# Fitting an antibody to 6-carboxy-5,6,7,8-tetrahydropterin synthase

The starting design is an antibody Fv that sits across loops and helices of bacterial 6-carboxy-5,6,7,8-tetrahydropterin synthase.

Target sequence: MPGIYDICVQDHFAAAHSLRGYDGNCSNLHGHNWVIEAHIRCTKLNQLGMGIDFRDVKGVVKDVLSKLDHTNLNEVAEFGSINPTAENLAKFLYSELSRRLNTEFIKVQKIMVFESPGCGSSYQEI

Starting design: VH: QITLKESGPTLVKPTQTLTLTCSFSGFSLTSANEAVGWIRQPPGKALEWLALIRWNDNTLHTTSLKTRLTISKDTSKNQVVLTMTNMDPVDTATYYCARIVFSELSFDSIFDIWGQGTTVTVSS VL: ELVLTQPPSVSAAPGQKVTISCSGSSSKLEYHGVSWYQQLPGTAPKLLIYDNNQRPSGIPDRFSGSKSGTSATLGITGLQTGDEADYYCGTLKITLGAGVFGGGTELTVL

Residues are numbered sequentially along each chain. On VH, CDR-H1 and CDR-H2 meet the target from Arg99 to Glu104, while CDR-H3 spans the loops around target Lys44 and Phe105. VL touches target Arg55, Asp56 and Leu101.

All structures and changes in binding here come from prediction, not measurement.

## CDR-H3 and the target's loops

Problem: What happens on mutating VH phenylalanine 102 to serine and VH glutamate 104 to tryptophan?

Solution: Predicted binding is reduced. VH Phe102 originally rests against target Thr103 and Phe105, and VH Glu104 forms a salt bridge with target Lys44. The variant cannot be placed reliably, but losing either the ring or the charge could explain the drop.

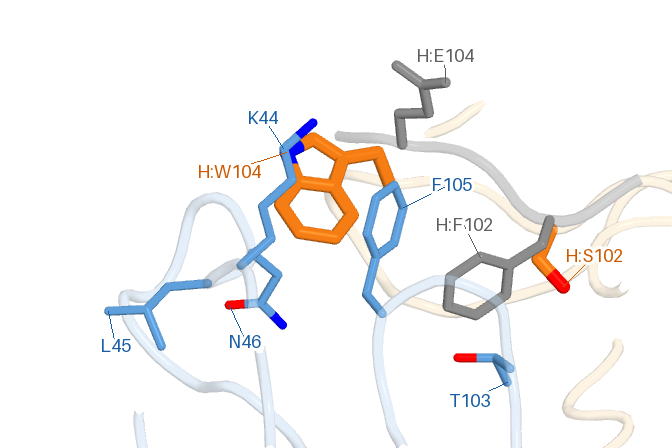
VH phenylalanine 102 to serine and glutamate 104 to tryptophan, overlaid on the earlier pose, with old side chains gray, new ones orange and target residues, including Lys44, Thr103 and Phe105, blue. Only one of the repeated predictions is pictured each time, with dashes for its possible hydrogen bonds; the discussion ignores those that don't recur across predictions.

Problem: How about VH phenylalanine 107 to tyrosine with VL threonine 95 to lysine?

Solution: This variant comes out far behind in the prediction. VH Phe107 nestles among target Lys44, Leu45, Asn46, Gly51 and Phe105, while VL Thr95 touches target Leu101. An added hydroxyl or charge may be costly to bury there, though no dependable pose confirms this.

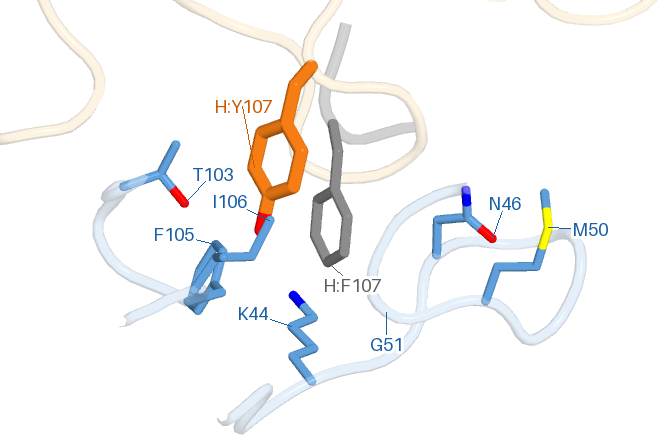
VH phenylalanine 107 to tyrosine, overlaid on the earlier pose near target Lys44, Gly51 and Phe105.

## The hydrogen bonds of CDR-H1 and CDR-H2

Problem: What does VH asparagine 33 to phenylalanine do?

Solution: It reduces predicted binding. VH Asn33 hydrogen-bonds to the backbone and side chain of target Glu104. The new pose is uncertain, but a phenyl ring cannot supply those bonds.

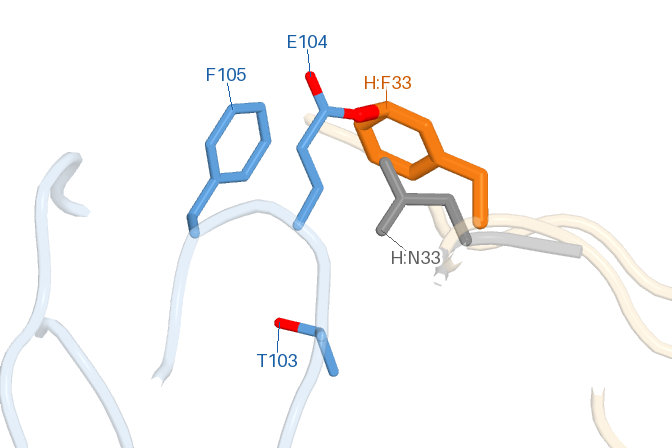
VH asparagine 33 to phenylalanine, beside target Thr103, Glu104 and Phe105.

Problem: How does VH asparagine 33 to isoleucine fare?

Solution: It also falls behind in the prediction, without a reliable pose. Isoleucine is closer to asparagine in size, which suggests that the missing amide matters more than bulk.

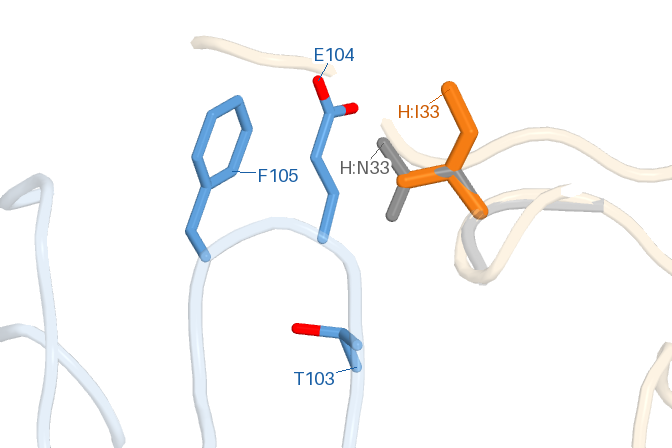
VH asparagine 33 to isoleucine, beside target Thr103, Glu104 and Phe105.

Problem: What follows from VH arginine 54 to tyrosine plus VL tyrosine 31 to tryptophan?

Solution: Predicted binding is sharply reduced. VH Arg54 hydrogen-bonds to the backbone of target Arg100 and Asn102, at a helix end where exposed carbonyls would suit arginine. VL Tyr31 lies against target Arg55 and hydrogen-bonds to it. Either replacement could disrupt this bonding, and the variant has no trustworthy pose to say which.

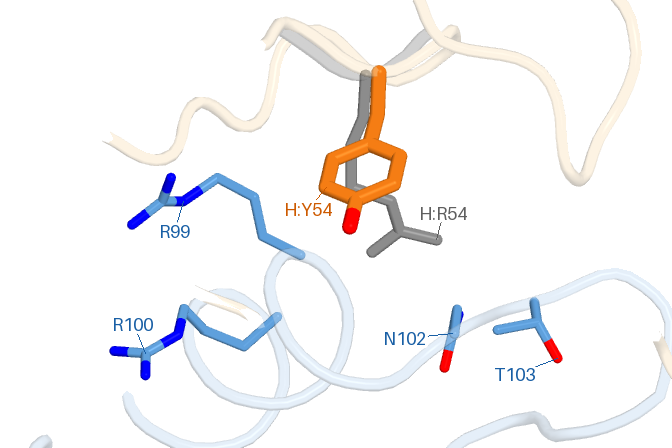
VH arginine 54 to tyrosine, overlaid on the earlier pose near target Arg100 and Asn102.

Problem: What about VH asparagine 33 to tyrosine with VH phenylalanine 107 to serine?

Solution: The pair lands far behind in the prediction, so the starting design remains the current lead. Both the amide facing target Glu104 and the ring between the target's loops are gone. The pose is unresolved, and the mutations' effects cannot be separated.

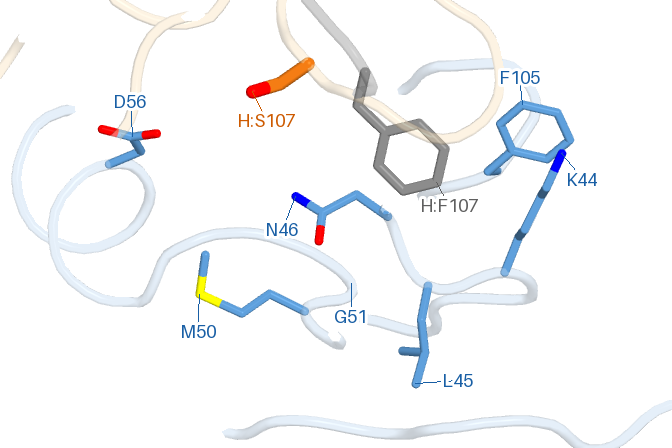
VH phenylalanine 107 to serine, overlaid on the earlier pose near target Leu45, Gly51 and Phe105.

## Around target Leu101 and Thr103

Problem: What is the effect of VH alanine 32 to proline with VL threonine 95 to phenylalanine?

Solution: Predicted binding is greatly improved, and both mutations pass into the current lead. Where VL Thr95 touches only target Leu101, VL Phe95 also reaches target Ile52, Asp56 and Thr103. Neighboring VL Leu96 gains contact with target Gly59.

VH Pro32 touches target Thr103, as alanine does. The contacts suggest that the phenyl ring fills a partly hydrophobic patch, but proline may also help by stiffening CDR-H1, and neither mutation is tested alone.

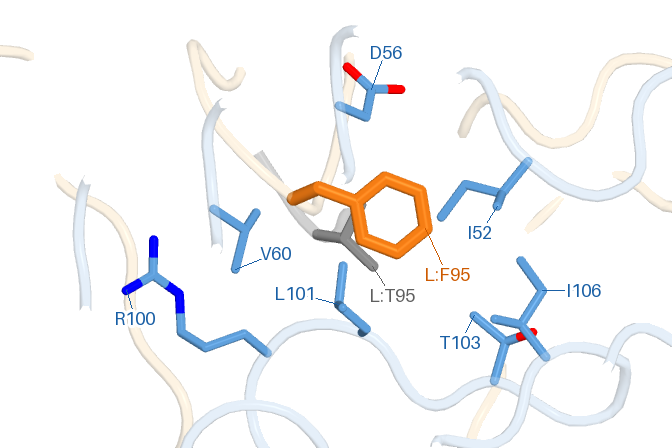
VL threonine 95 to phenylalanine, among target Ile52, Asp56, Leu101 and Thr103.

## Packing by CDR-H3 and CDR-H2

Problem: How does the current lead respond to VH leucine 105 to proline?

Solution: Predicted binding is reduced. VH Leu105 makes a backbone-to-backbone hydrogen bond with target Gln47. Proline, which restricts the backbone and lacks an amide hydrogen, instead leans on target Leu45 and Asn46.

VH Glu104 trades its salt bridge with target Lys44 for hydrogen bonds to target Thr103 and Glu104, and VH Ser106 loses its backbone bond to target Asn46. The exchange appears unfavorable overall.

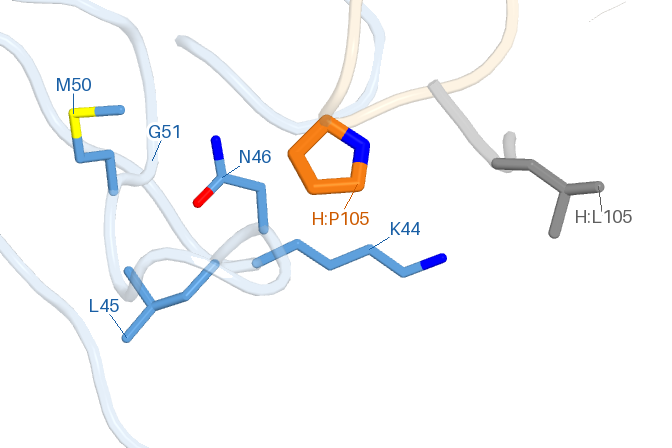
VH leucine 105 to proline near target Lys44, Leu45 and Asn46, with the old binder overlaid on the new pose.

Problem: What comes of VH asparagine 58 to leucine?

Solution: The variant comes out behind in the prediction. VH Asn58 touches target Arg99 and Arg100, whereas leucine keeps only the latter. Farther away, VH Ser106 loses its bond to target Asn46, and VH Phe107 parts from target Phe105. A polar side chain may suit the arginines better.

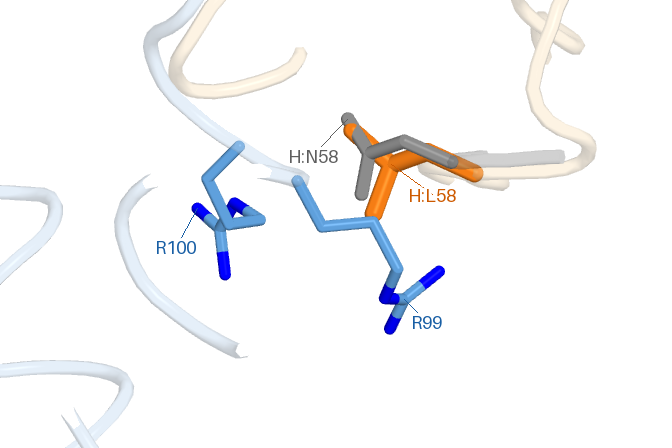
VH asparagine 58 to leucine, beside target Arg99 and Arg100.

Problem: What if VH phenylalanine 102 to leucine accompanies VH phenylalanine 107 to asparagine?

Solution: Predicted binding is essentially unchanged, and the current lead stays. VH Leu102 keeps contact with target Thr103, while VH Asn107 hydrogen-bonds to the backbone of target Gly51 and touches target Ile52. The new contacts may offset the loss of packing against target Phe105 and of the VH Ser106 bond.

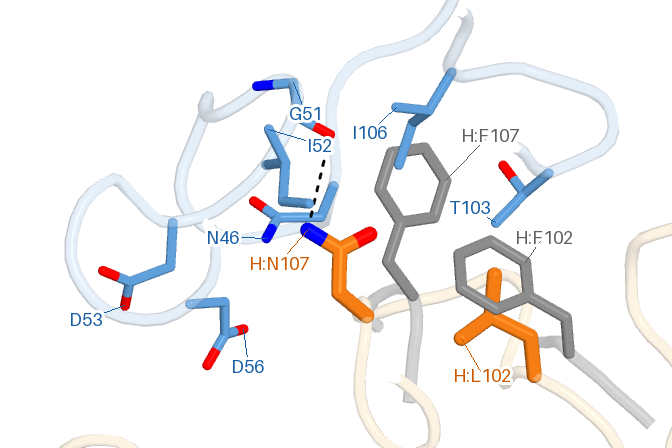
VH phenylalanine 102 to leucine and phenylalanine 107 to asparagine, near target Gly51, Ile52 and Thr103.

Problem: Where does VH phenylalanine 102 to histidine land?

Solution: It lands behind the current lead in the prediction. Histidine only grazes target Thr103 and gives up target Phe105. VH Asn58 also loses target Arg100, although VH Pro32 gains target Glu104. Taken with the serine and leucine variants, this suggests that hydrophobicity matters more here than having a ring.

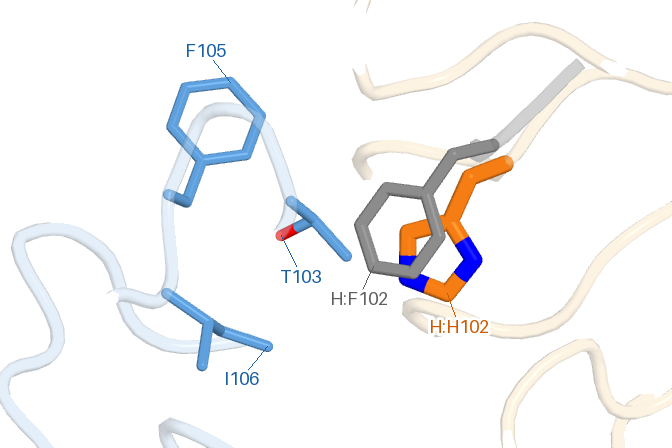
VH phenylalanine 102 to histidine, beside target Thr103, Phe105 and Ile106.

Problem: What does VH tryptophan 55 to tyrosine change?

Solution: Predicted binding is improved, and this variant becomes the current lead. Both side chains merely brush target Asn102, so the contacts do not explain the gain.

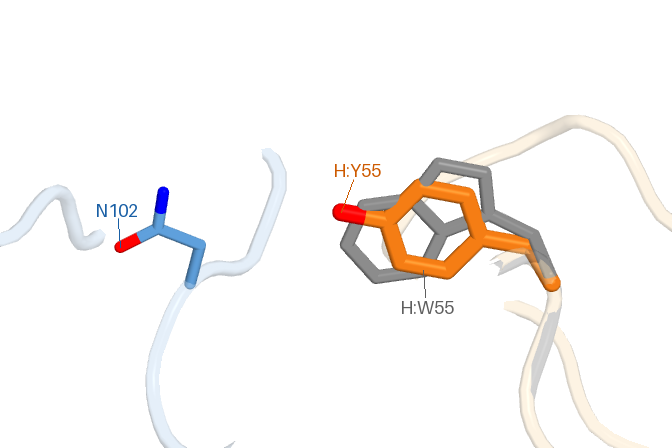
VH tryptophan 55 to tyrosine, beside target Asn102.

## Near target Arg100 and Lys44

Problem: How do VH leucine 60 to phenylalanine and VL glycine 99 to alanine fare together?

Solution: They reduce predicted binding. Neither original residue touches the target consistently, and nor does VL Ala99. VH Phe60 reaches target Arg100, but VH Asn58 loses that contact. The salt bridge to target Lys44 also disappears, as does the contact between VL Phe95 and target Asp56. Either mutation could be shifting how the antibody sits.

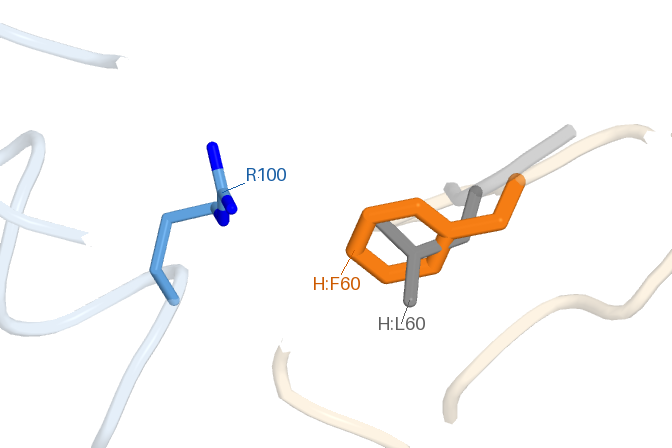
VH leucine 60 to phenylalanine, beside target Arg100.

Problem: With VH Tyr55 in place, what does VH leucine 105 to proline do?

Solution: It again comes out behind in the prediction. Proline touches target Lys44, Leu45 and Asn46, but the backbone bonds to target Gln47 and Asn46 vanish, along with the salt bridge to target Lys44. New hydrogen bonds from VH Glu104 to target Thr103, Glu104 and Phe105 apparently do not compensate.

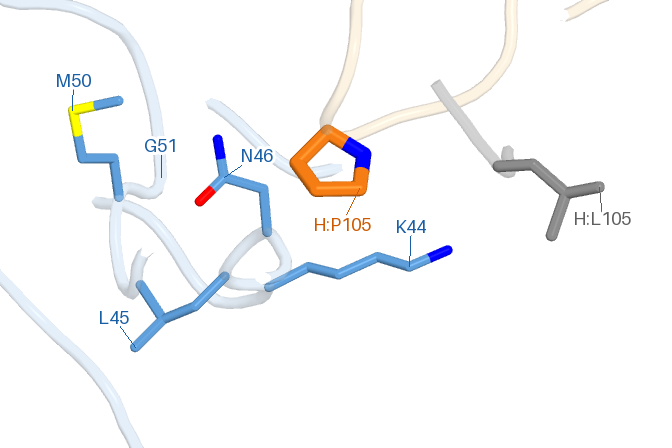
VH leucine 105 to proline beside target Lys44, Leu45 and Asn46, with the old binder superimposed on the new pose.

## The whole interface

The best design overall carries VH alanine 32 to proline, VH tryptophan 55 to tyrosine and VL threonine 95 to phenylalanine. It comes out far ahead of the start in the prediction, with moderate confidence in its modelled interface.

Final design: VH: QITLKESGPTLVKPTQTLTLTCSFSGFSLTSPNEAVGWIRQPPGKALEWLALIRYNDNTLHTTSLKTRLTISKDTSKNQVVLTMTNMDPVDTATYYCARIVFSELSFDSIFDIWGQGTTVTVSS VL: ELVLTQPPSVSAAPGQKVTISCSGSSSKLEYHGVSWYQQLPGTAPKLLIYDNNQRPSGIPDRFSGSKSGTSATLGITGLQTGDEADYYCGTLKIFLGAGVFGGGTELTVL

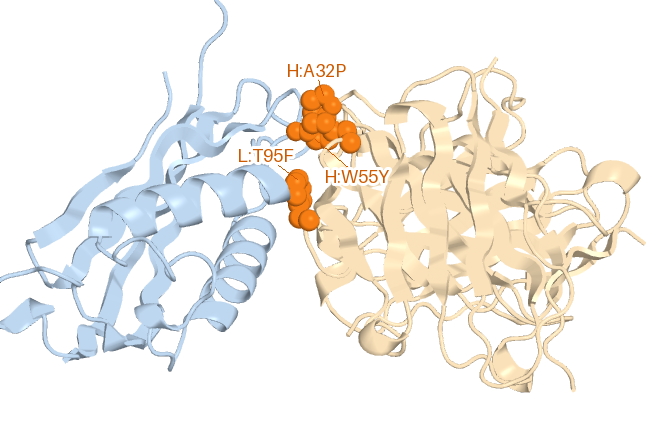
The final complex, with the target pale blue, the binder pale orange and side chains that differ from the start as orange spheres.

Along the target's Arg99 to Glu104 stretch, the predictions favor polar partners: VH Asn33, Arg54 and the untested Asn56 supply hydrogen bonds, and VH Asn58 lies against the target's arginines. They also favor a large hydrophobic side chain, VL Phe95, over target Ile52 and Leu101, in combination with VH Pro32. Tyrosine is preferred to tryptophan at VH position 55, for unclear reasons.

In CDR-H3, the predictions favor a hydrophobic residue at VH position 102, an acidic VH Glu104 facing target Lys44, and a backbone at VH Leu105 that can bond to target Gln47. VH Phe107 bridges the target's loops, though asparagine is tolerated there alongside VH Leu102.

The predictions argue against hydrophobic replacements for VH Asn33 or Asn58, histidine at VH position 102, and proline at VH position 105.